# Tuning a nanobody against a clostridial universal stress protein

The target was a universal stress protein from Clostridia, or possibly one domain of it. The nanobody's site covered a helix, a neighbouring strand and nearby loops.

Target sequence: MVAYDSILVCITRQKACERLVKAAARLKKEDGELYVIHVTKENWNFIDNPSDGETMEYLFSMTKSYGADLTILNSDKIPETIAQFAEHYGVNLIVLGESPDGSQNSFKHRLETLLGDTDTKIMAIPNTCAI

Starting nanobody: QVQLVESGGGLVQPGGSLRLSCAASGIINDDYSAGWYRQAPGKQRELVARSRRGRSPDYADSVKGRFTISRDNDKSTVYLQMNSLKPEDTAVYYCNILGNYSRGGIWEFSWGQGTQVTVSS

A model of the two together, with the target as the first chain:
């Protein structure tokens, strides 16, 4: 079984993303790192939207249960932000969800282009947590 | 929002040294990631050095042993000490910081405007 030193999981706010984080955790070496990011254009407003606080608590609790560090990033340039994070943290594997209708093909292609000559691999897991 | 200001660039002879600074304002805590990048005319921007809290710094092979990244968290400032400079090091140098700028725990990447380093006799 191939195991990775440094894994980045790209999630959304969906509960289905737990399956993605769980799958990535099984690919991590014992002393490896597991990073989780959620890139959002949205303003989180806990005063006007109490459900935003509940969602944030869920995401942090869920990712922590798999030994992961969660970072929530604000950006309107999602593939670029993912690539930049991977470079800053020396990521070997990016794990993301894939919809069955292929609506993410341009996103995945853009991300592959940005990663270019690096050794970083992308693993798309179907039917869960699609960006 | 956070502002990044690079300084310390200039003209230097081969074999010389420069120290670049990247001063950040608006960062809430010490748990930020920093990288120095460079871009020479007609070339793609490349990572030169990176620093994350609690980890040893990383360097591009082309600068390893000559460049040192460091940080002063009290001043929210990141440095790049560049020794044994070569003409191939001529480029605009940029700092890039991933930091927490908001009380809600939301992070952003920020780029500076760049500082020119020219290594020439």
């Amino acid at each position: 079984m191939v195991a990775y030193d440094s894994i980045l999981v790209c999630i959304t706010r969906q509960k289905a993303c737990e399956r993605l984080v769980k799958a990535a955790a099984r690919l991590k070496k014992e002393d490896g790192e597991l990073y989780v990011i959620h890139v959002t254009k949205e303003n989180w407003n806990f005063i006007d939207n109490p459900s935003d606080g509940e969602t944030m608590e869920y995401l942090f609790s869920m990712t922590k249960s798999y030994g992961a560090d969660l970072t929530i990033l604000n950006s309107d340039k999602i593939p670029e932000t993912i690539a930049q994070f991977a470079e800053h943290y020396g990521v070997n594997l990016i794990v993301l969800g894939e919809s069955p209708d292929g609506s993410q093909n341009s996103f995945k292609h853009r991300l592959e282009t940005l990663l270019g000559d690096t050794d970083t691999k992308i693993m798309a897991i179907p039917n869960t947590c699609a960006i | 929002q956070v502002q990044l200001v690079e300084s310390g660039g200039g003209l230097v002879q081969p074999g010389g040294s420069l120290r670049l600074s990247c001063a950040a304002s608006g960062i809430i805590n010490d748990d930020y990631s920093a990288g120095w990048y460079r871009q020479a005319p007609g070339k793609q921007r490349e990572l030169v050095a990176r620093s994350r809290r609690g980890r040893s710094p990383d360097y591009a092979d082309s600068v390893k042993g000559r460049f040192t990244i460091s940080r002063d968290n009290d001043k929210s400032t990141v440095y790049l000490q560049m020794n044994s400079l070569k003409p191939e090091d001529t480029a605009v140098y940029y700092c890039n910081i991933l930091g927490n700028y908001s009380r809600g725990g939301i992070w952003e990447f920020s780029w500076g405007q760049g500082t020119q380093v020219t290594v020439s006799s």

Residues are numbered sequentially along each chain, not by an antibody scheme. Every structure and every effect on binding described here was computed, not measured.

In the starting model, the nanobody's CDR3 ran along target strand residues T71 to N74 and reached the helix spanning T81 to Y89. CDR1, CDR2 and the framework gathered around that helix's end. Each candidate was built on, and compared with, the best design so far, called the working design.

## 1. S102->G

The CDR3 substitution S102->G scored above the starting nanobody. Neither residue made a lasting contact with the target, so the contacts did not explain the gain. Glycine allows backbone angles that serine disfavours and may have eased the loop's turn. G102 was carried forward.

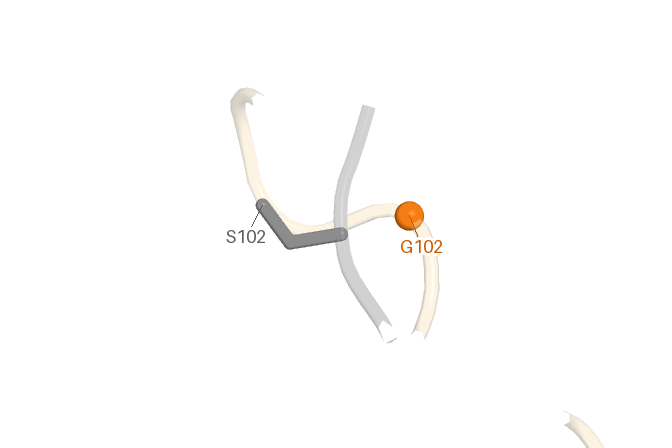
S102->G, with no target residue near enough to draw; close-ups show the old side chain in gray, the new one in orange and target residues in blue. The close-ups each come from a single predicted structure, whose polar contacts are dashed; the text follows the consensus of the predictions, so the two can differ.

## 2. L98->K

L98->K, in CDR3, was predicted to be severely damaging. Leucine had rested against target L73 and F85, whereas the lysine candidate could not be placed reliably. Burying a charge in that hydrophobic patch was probably too costly.

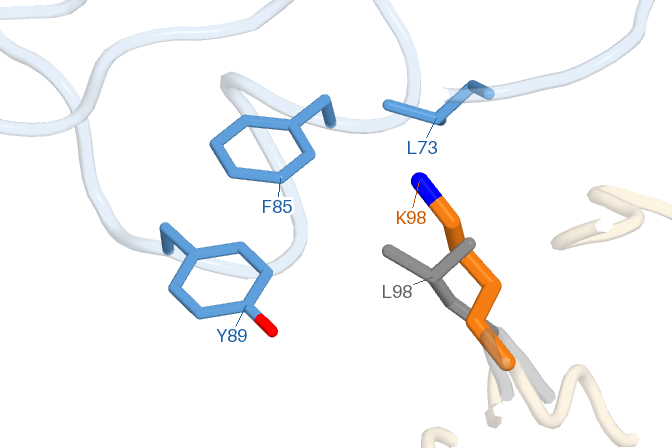
L98->K laid onto the earlier pose, beside target L73, F85 and Y89.

## 3. N29->F and G105->R

Combining N29->F in CDR1 with G105->R in CDR3 came out behind in the prediction. Position 29 had no stable contact before or after. G105 had only grazed target I72, while arginine reached target M56 and F60. Meanwhile, binder I106 lost target L73, and binder W111 lost target Q84. The new contacts may have cost more useful packing, though neither substitution was tested alone.

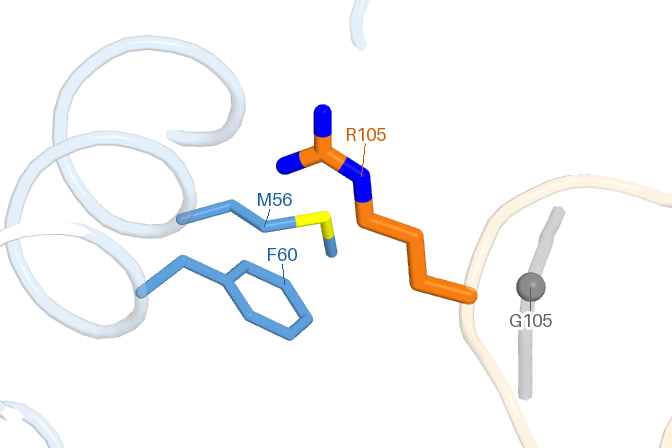
G105->R with target M56 and F60.

## 4. W107->L and F109->T

The CDR3 pair W107->L and F109->T scored far below the working design. W107 had lain against target T71, its backbone hydrogen-bonded to those of I72 and N74. F109 had nestled among target L73, T81, Q84, F85 and H88. Without these rings no dependable complex emerged, suggesting that the smaller side chains left too much surface uncovered.

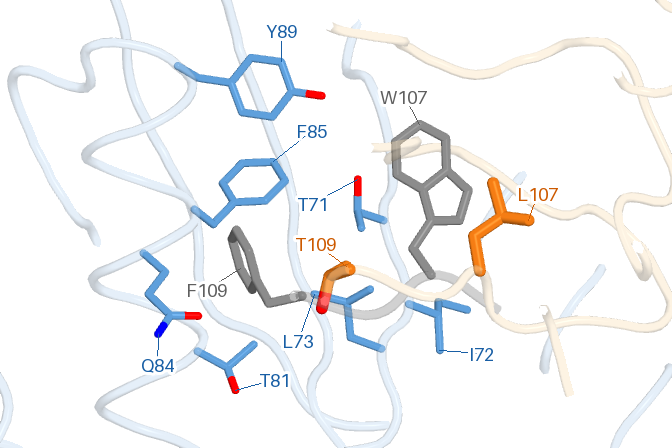
W107->L and F109->T with target T71, I72, L73, T81, Q84, F85 and Y89.

## 5. R50->I and L98->D

Together, R50->I in CDR2 and L98->D in CDR3 were expected to reduce affinity sharply. R50 had hydrogen-bonded to the backbone of target E87 and leaned on H88. Isoleucine's side chain could not supply that bond, and aspartate put a charge where leucine had met target L73 and F85. Either could explain why the nanobody's placement became uncertain.

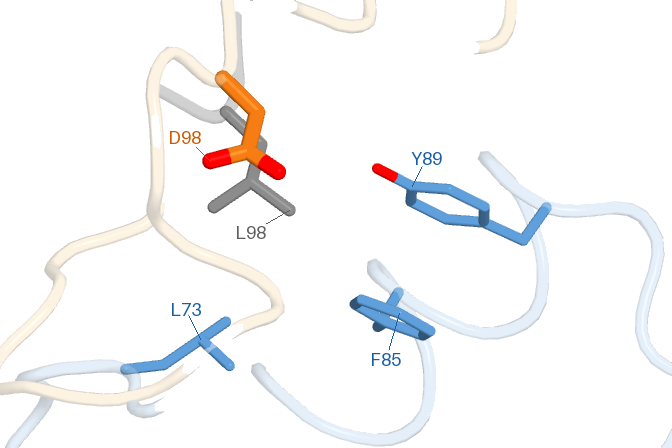
L98->D laid onto the earlier pose, beside target L73, F85 and Y89.

## 6. S33->Y and N96->H

The candidate with S33->Y in CDR1 and N96->H in CDR3 fell far behind in the prediction. Both original residues had hydrogen-bonded to target H88, with S33 also touching target Y89 and N96 bonding to target Q84. No convincing arrangement remained, perhaps because the larger rings crowded H88.

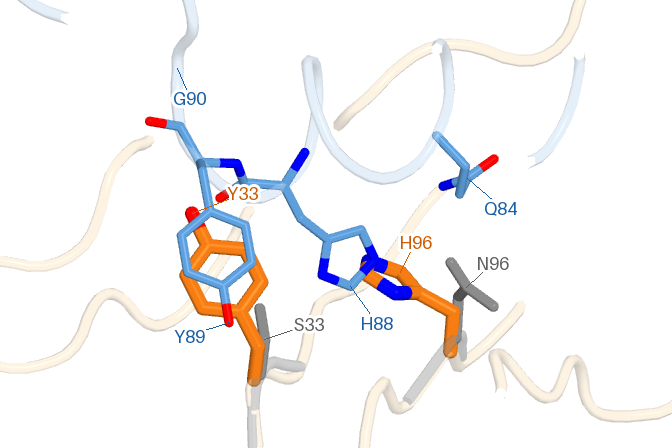
S33->Y and N96->H laid onto the earlier pose, with target Q84, H88, Y89 and G90.

## 7. F109->S

F109->S alone was expected to hurt greatly. The phenylalanine had bridged target L73 on the strand and T81, Q84, F85 and H88 on the helix. With serine, the model found no trustworthy fit, pointing to this ring as a hydrophobic anchor.

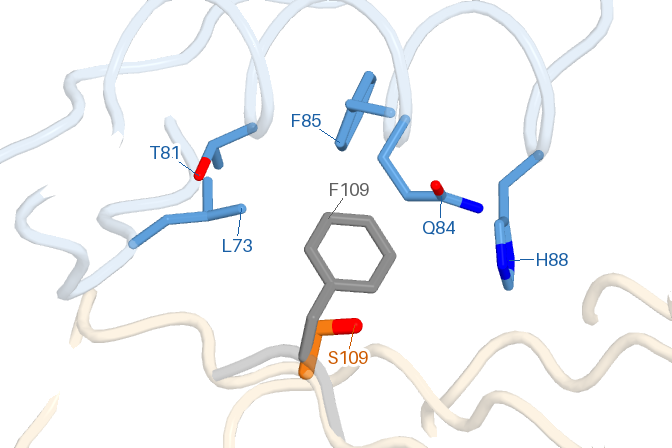
F109->S laid onto the earlier pose, among target L73, T81, Q84, F85 and H88.

## 8. R53->S

R53->S, in CDR2, was predicted to be tolerated, scoring about level with the working design. Neither side chain engaged the target consistently, which fitted the neutral result. The substitution was not kept.

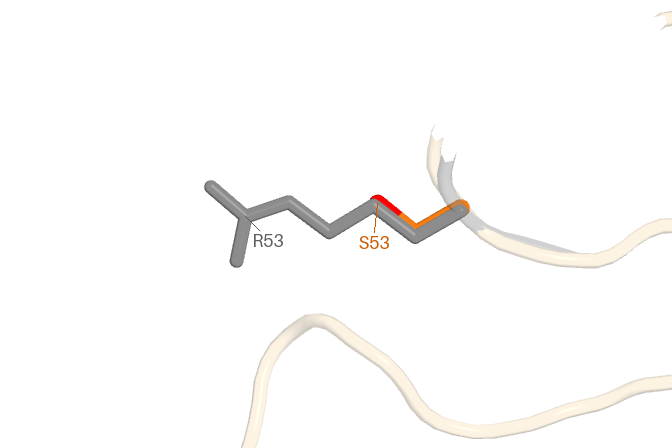
R53->S, with no target residue near enough to draw.

## 9. R52->M

R52->M, also in CDR2, scored below the working design. Methionine preserved arginine's contact with target Y89 and added H88. Binder R55 gained a hydrogen bond to the backbone of target Y89 but lost its salt bridge with E33, and binder I106 lost target L73. Extra nonpolar contact apparently did not make up for arginine's charged tip.

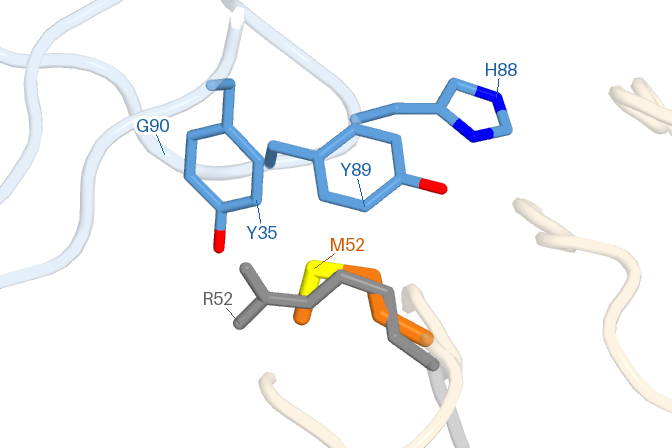
R52->M with target Y35, H88, Y89 and G90.

## 10. R52->D

At the same position, R52->D was predicted to be highly damaging. Arginine had lain against target Y89, but aspartate gave no reliable complex. It probably lacked the reach, and its negative charge may have suited a surface bearing target E33 and E87 poorly.

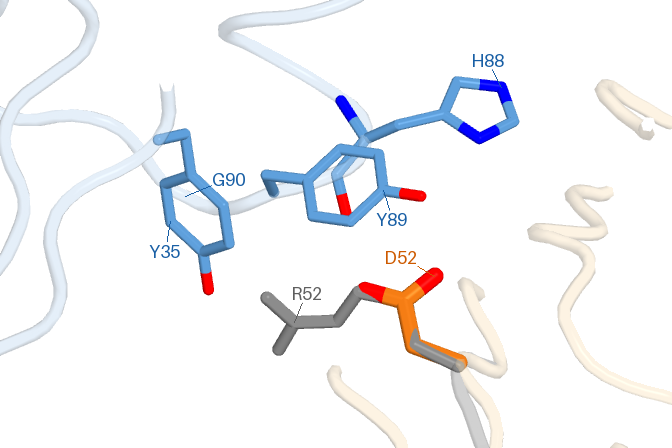
R52->D laid onto the earlier pose, with target Y35, H88, Y89 and G90.

## 11. R55->V and Y101->I

Pairing R55->V in CDR2 with Y101->I in CDR3 was expected to enhance affinity. Valine gave up the salt bridge with target E33, and position 101 had no persistent contact either way. Binder E108 gained a hydrogen bond to target N74, while binder S33 lost its contact with target Y89, Y37 its bond to target Q84, and I106 its contact with target L73.

The salt bridge thus appeared dispensable, as exposed ones often are. CDR3 may have settled better along the strand, but neither substitution could be credited alone. Both joined G102 in the working design.

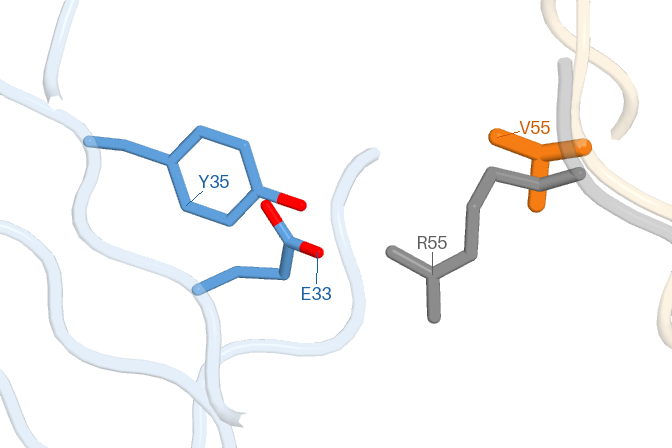
R55->V with target E33 and Y35.

## 12. G35->Y and R50->K

G35->Y in CDR1 together with R50->K scored far below the new working design. Binder G35 had only brushed target H88; tyrosine instead met target Q84 and hydrogen-bonded to E87. Lysine formed a salt bridge with E87, replacing arginine's backbone bond and H88 contact.

The nanobody shifted, making new contacts such as binder D31 with target H88. However, binder Y37 lost its bond to target E87, and R52 lost both its contact with target Y89 and a hydrogen bond to target Y35. The new interactions seemingly could not compensate.

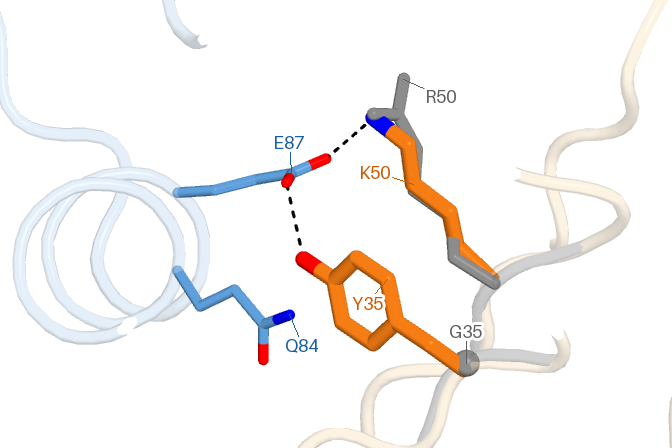
R50->K and G35->Y with target Q84 and E87, the old binder laid onto the new pose.

## 13. S33->A and A34->L

The CDR1 substitutions S33->A and A34->L were expected to hurt badly. Alanine removed the hydroxyl that had bonded to target H88, and leucine added bulk where A34 had scarcely reached that histidine. Either may have left the complex poorly defined.

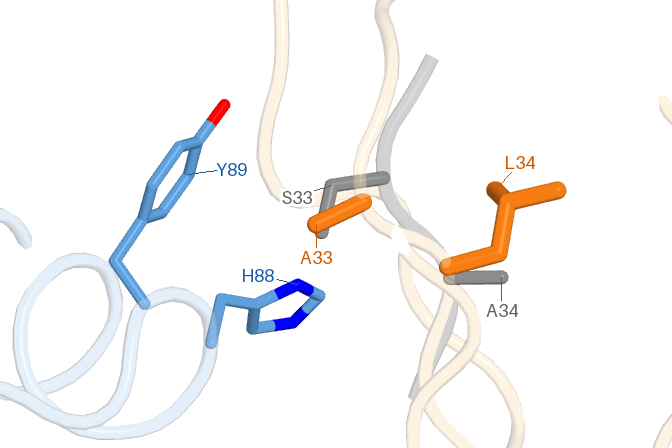
S33->A and A34->L laid onto the earlier pose, with target H88 and Y89.

## 14. N96->L

N96->L came out far behind in the prediction. Asparagine had hydrogen-bonded to target H88, and leucine yielded no credible placement. Because the two are similar in size, the missing polar amide was the likely cause.

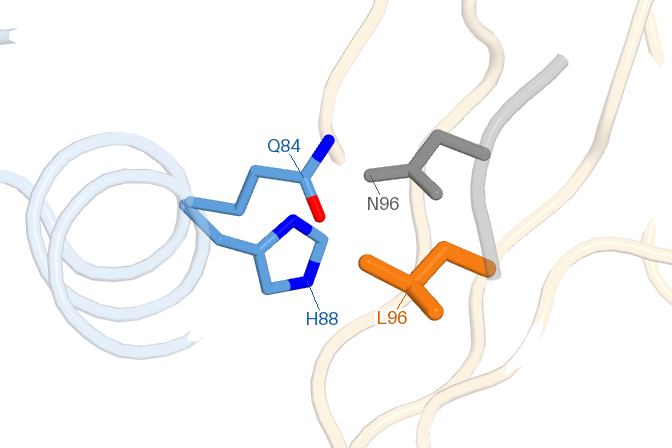
N96->L with target Q84 and H88.

## 15. W107->M

W107->M was expected to reduce affinity greatly. Tryptophan had covered target T71 while its backbone paired with I72 and N74. Methionine could in principle make the same backbone bonds, yet the binding mode became uncertain. The broad ring may have held this stretch of CDR3 in position.

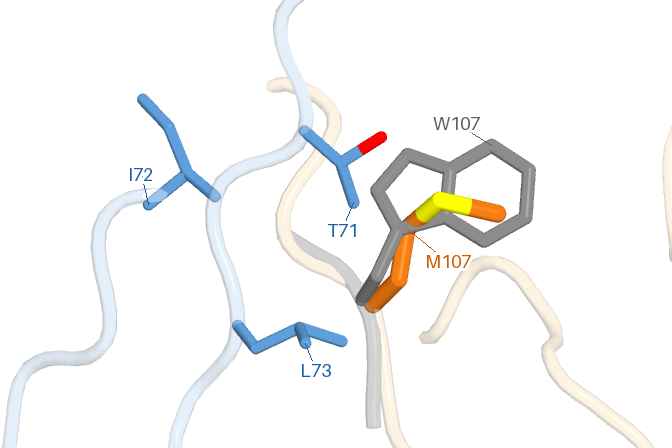
W107->M with target T71, I72 and L73.

## 16. S33->N

S33->N scored far below the working design. Serine's hydrogen bond to target H88 gave way to a glancing contact. The nanobody moved, breaking the bonds from binder Y37 to target E87 and binder R52 to target Y35. Even a modestly larger polar residue seemed not to fit.

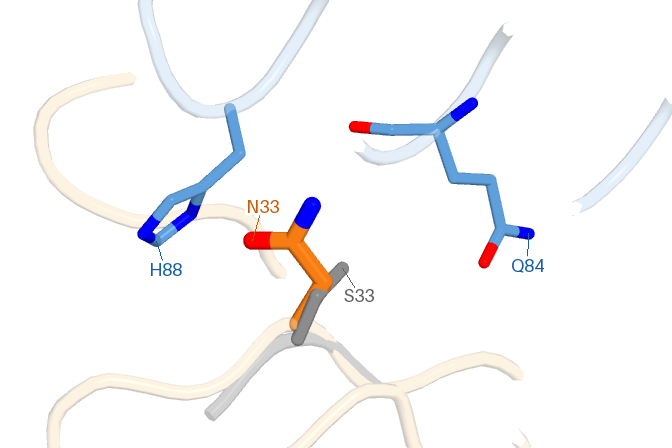
S33->N with target Q84 and H88, the old binder laid onto the new pose.

## 17. R50->Q and R52->I

R50->Q with R52->I was predicted to be very damaging. R50 had engaged target E87 and H88, and R52 target Y35 and Y89. Without them the model did not settle on a clear complex, plausibly because shorter, neutral side chains could not reproduce their hydrogen bonds.

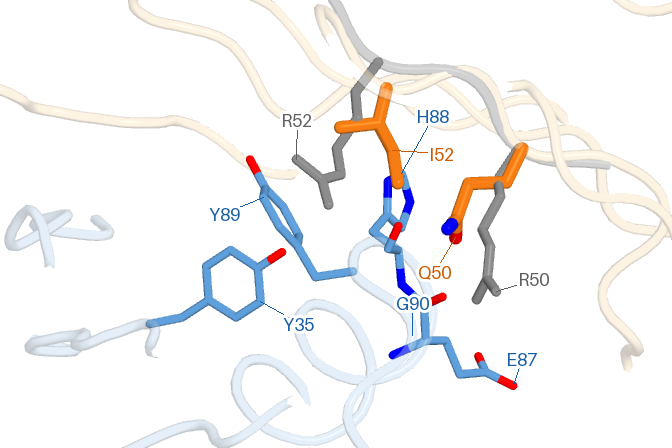
R50->Q and R52->I laid onto the earlier pose, with target Y35, E87, H88, Y89 and G90.

## The resulting design

The best design was candidate 11, carrying S102->G, R55->V and Y101->I. It scored far above the start, and its interface was predicted with confidence.

Final nanobody: QVQLVESGGGLVQPGGSLRLSCAASGIINDDYSAGWYRQAPGKQRELVARSRRGVSPDYADSVKGRFTISRDNDKSTVYLQMNSLKPEDTAVYYCNILGNIGRGGIWEFSWGQGTQVTVSS

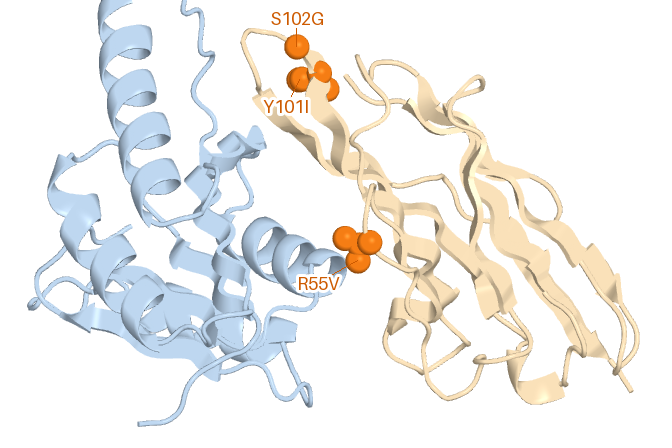
The final complex, with the target in pale blue, the nanobody in pale orange and side chains that differ from the start as orange spheres.

## What this target wants from a binder

The predictions favoured hydrophobic binder residues, L98 and F109, over target L73 and F85, and a large aromatic, W107, where CDR3 paired with the target strand. Around target H88 they favoured compact hydrogen-bonding side chains, S33 and N96. Long arginines at binder positions 50 and 52 suited the helix end, alongside binder Y37 bonding to target E87.

They argued against charge at binder position 98, smaller residues at 107 or 109, replacing R50 or R52, and added bulk or lost hydrogen bonds near target H88. New contacts alone did not ensure a better prediction. The predicted gains came from loop positions at or beyond the edge of the interface, with its central residues left unchanged.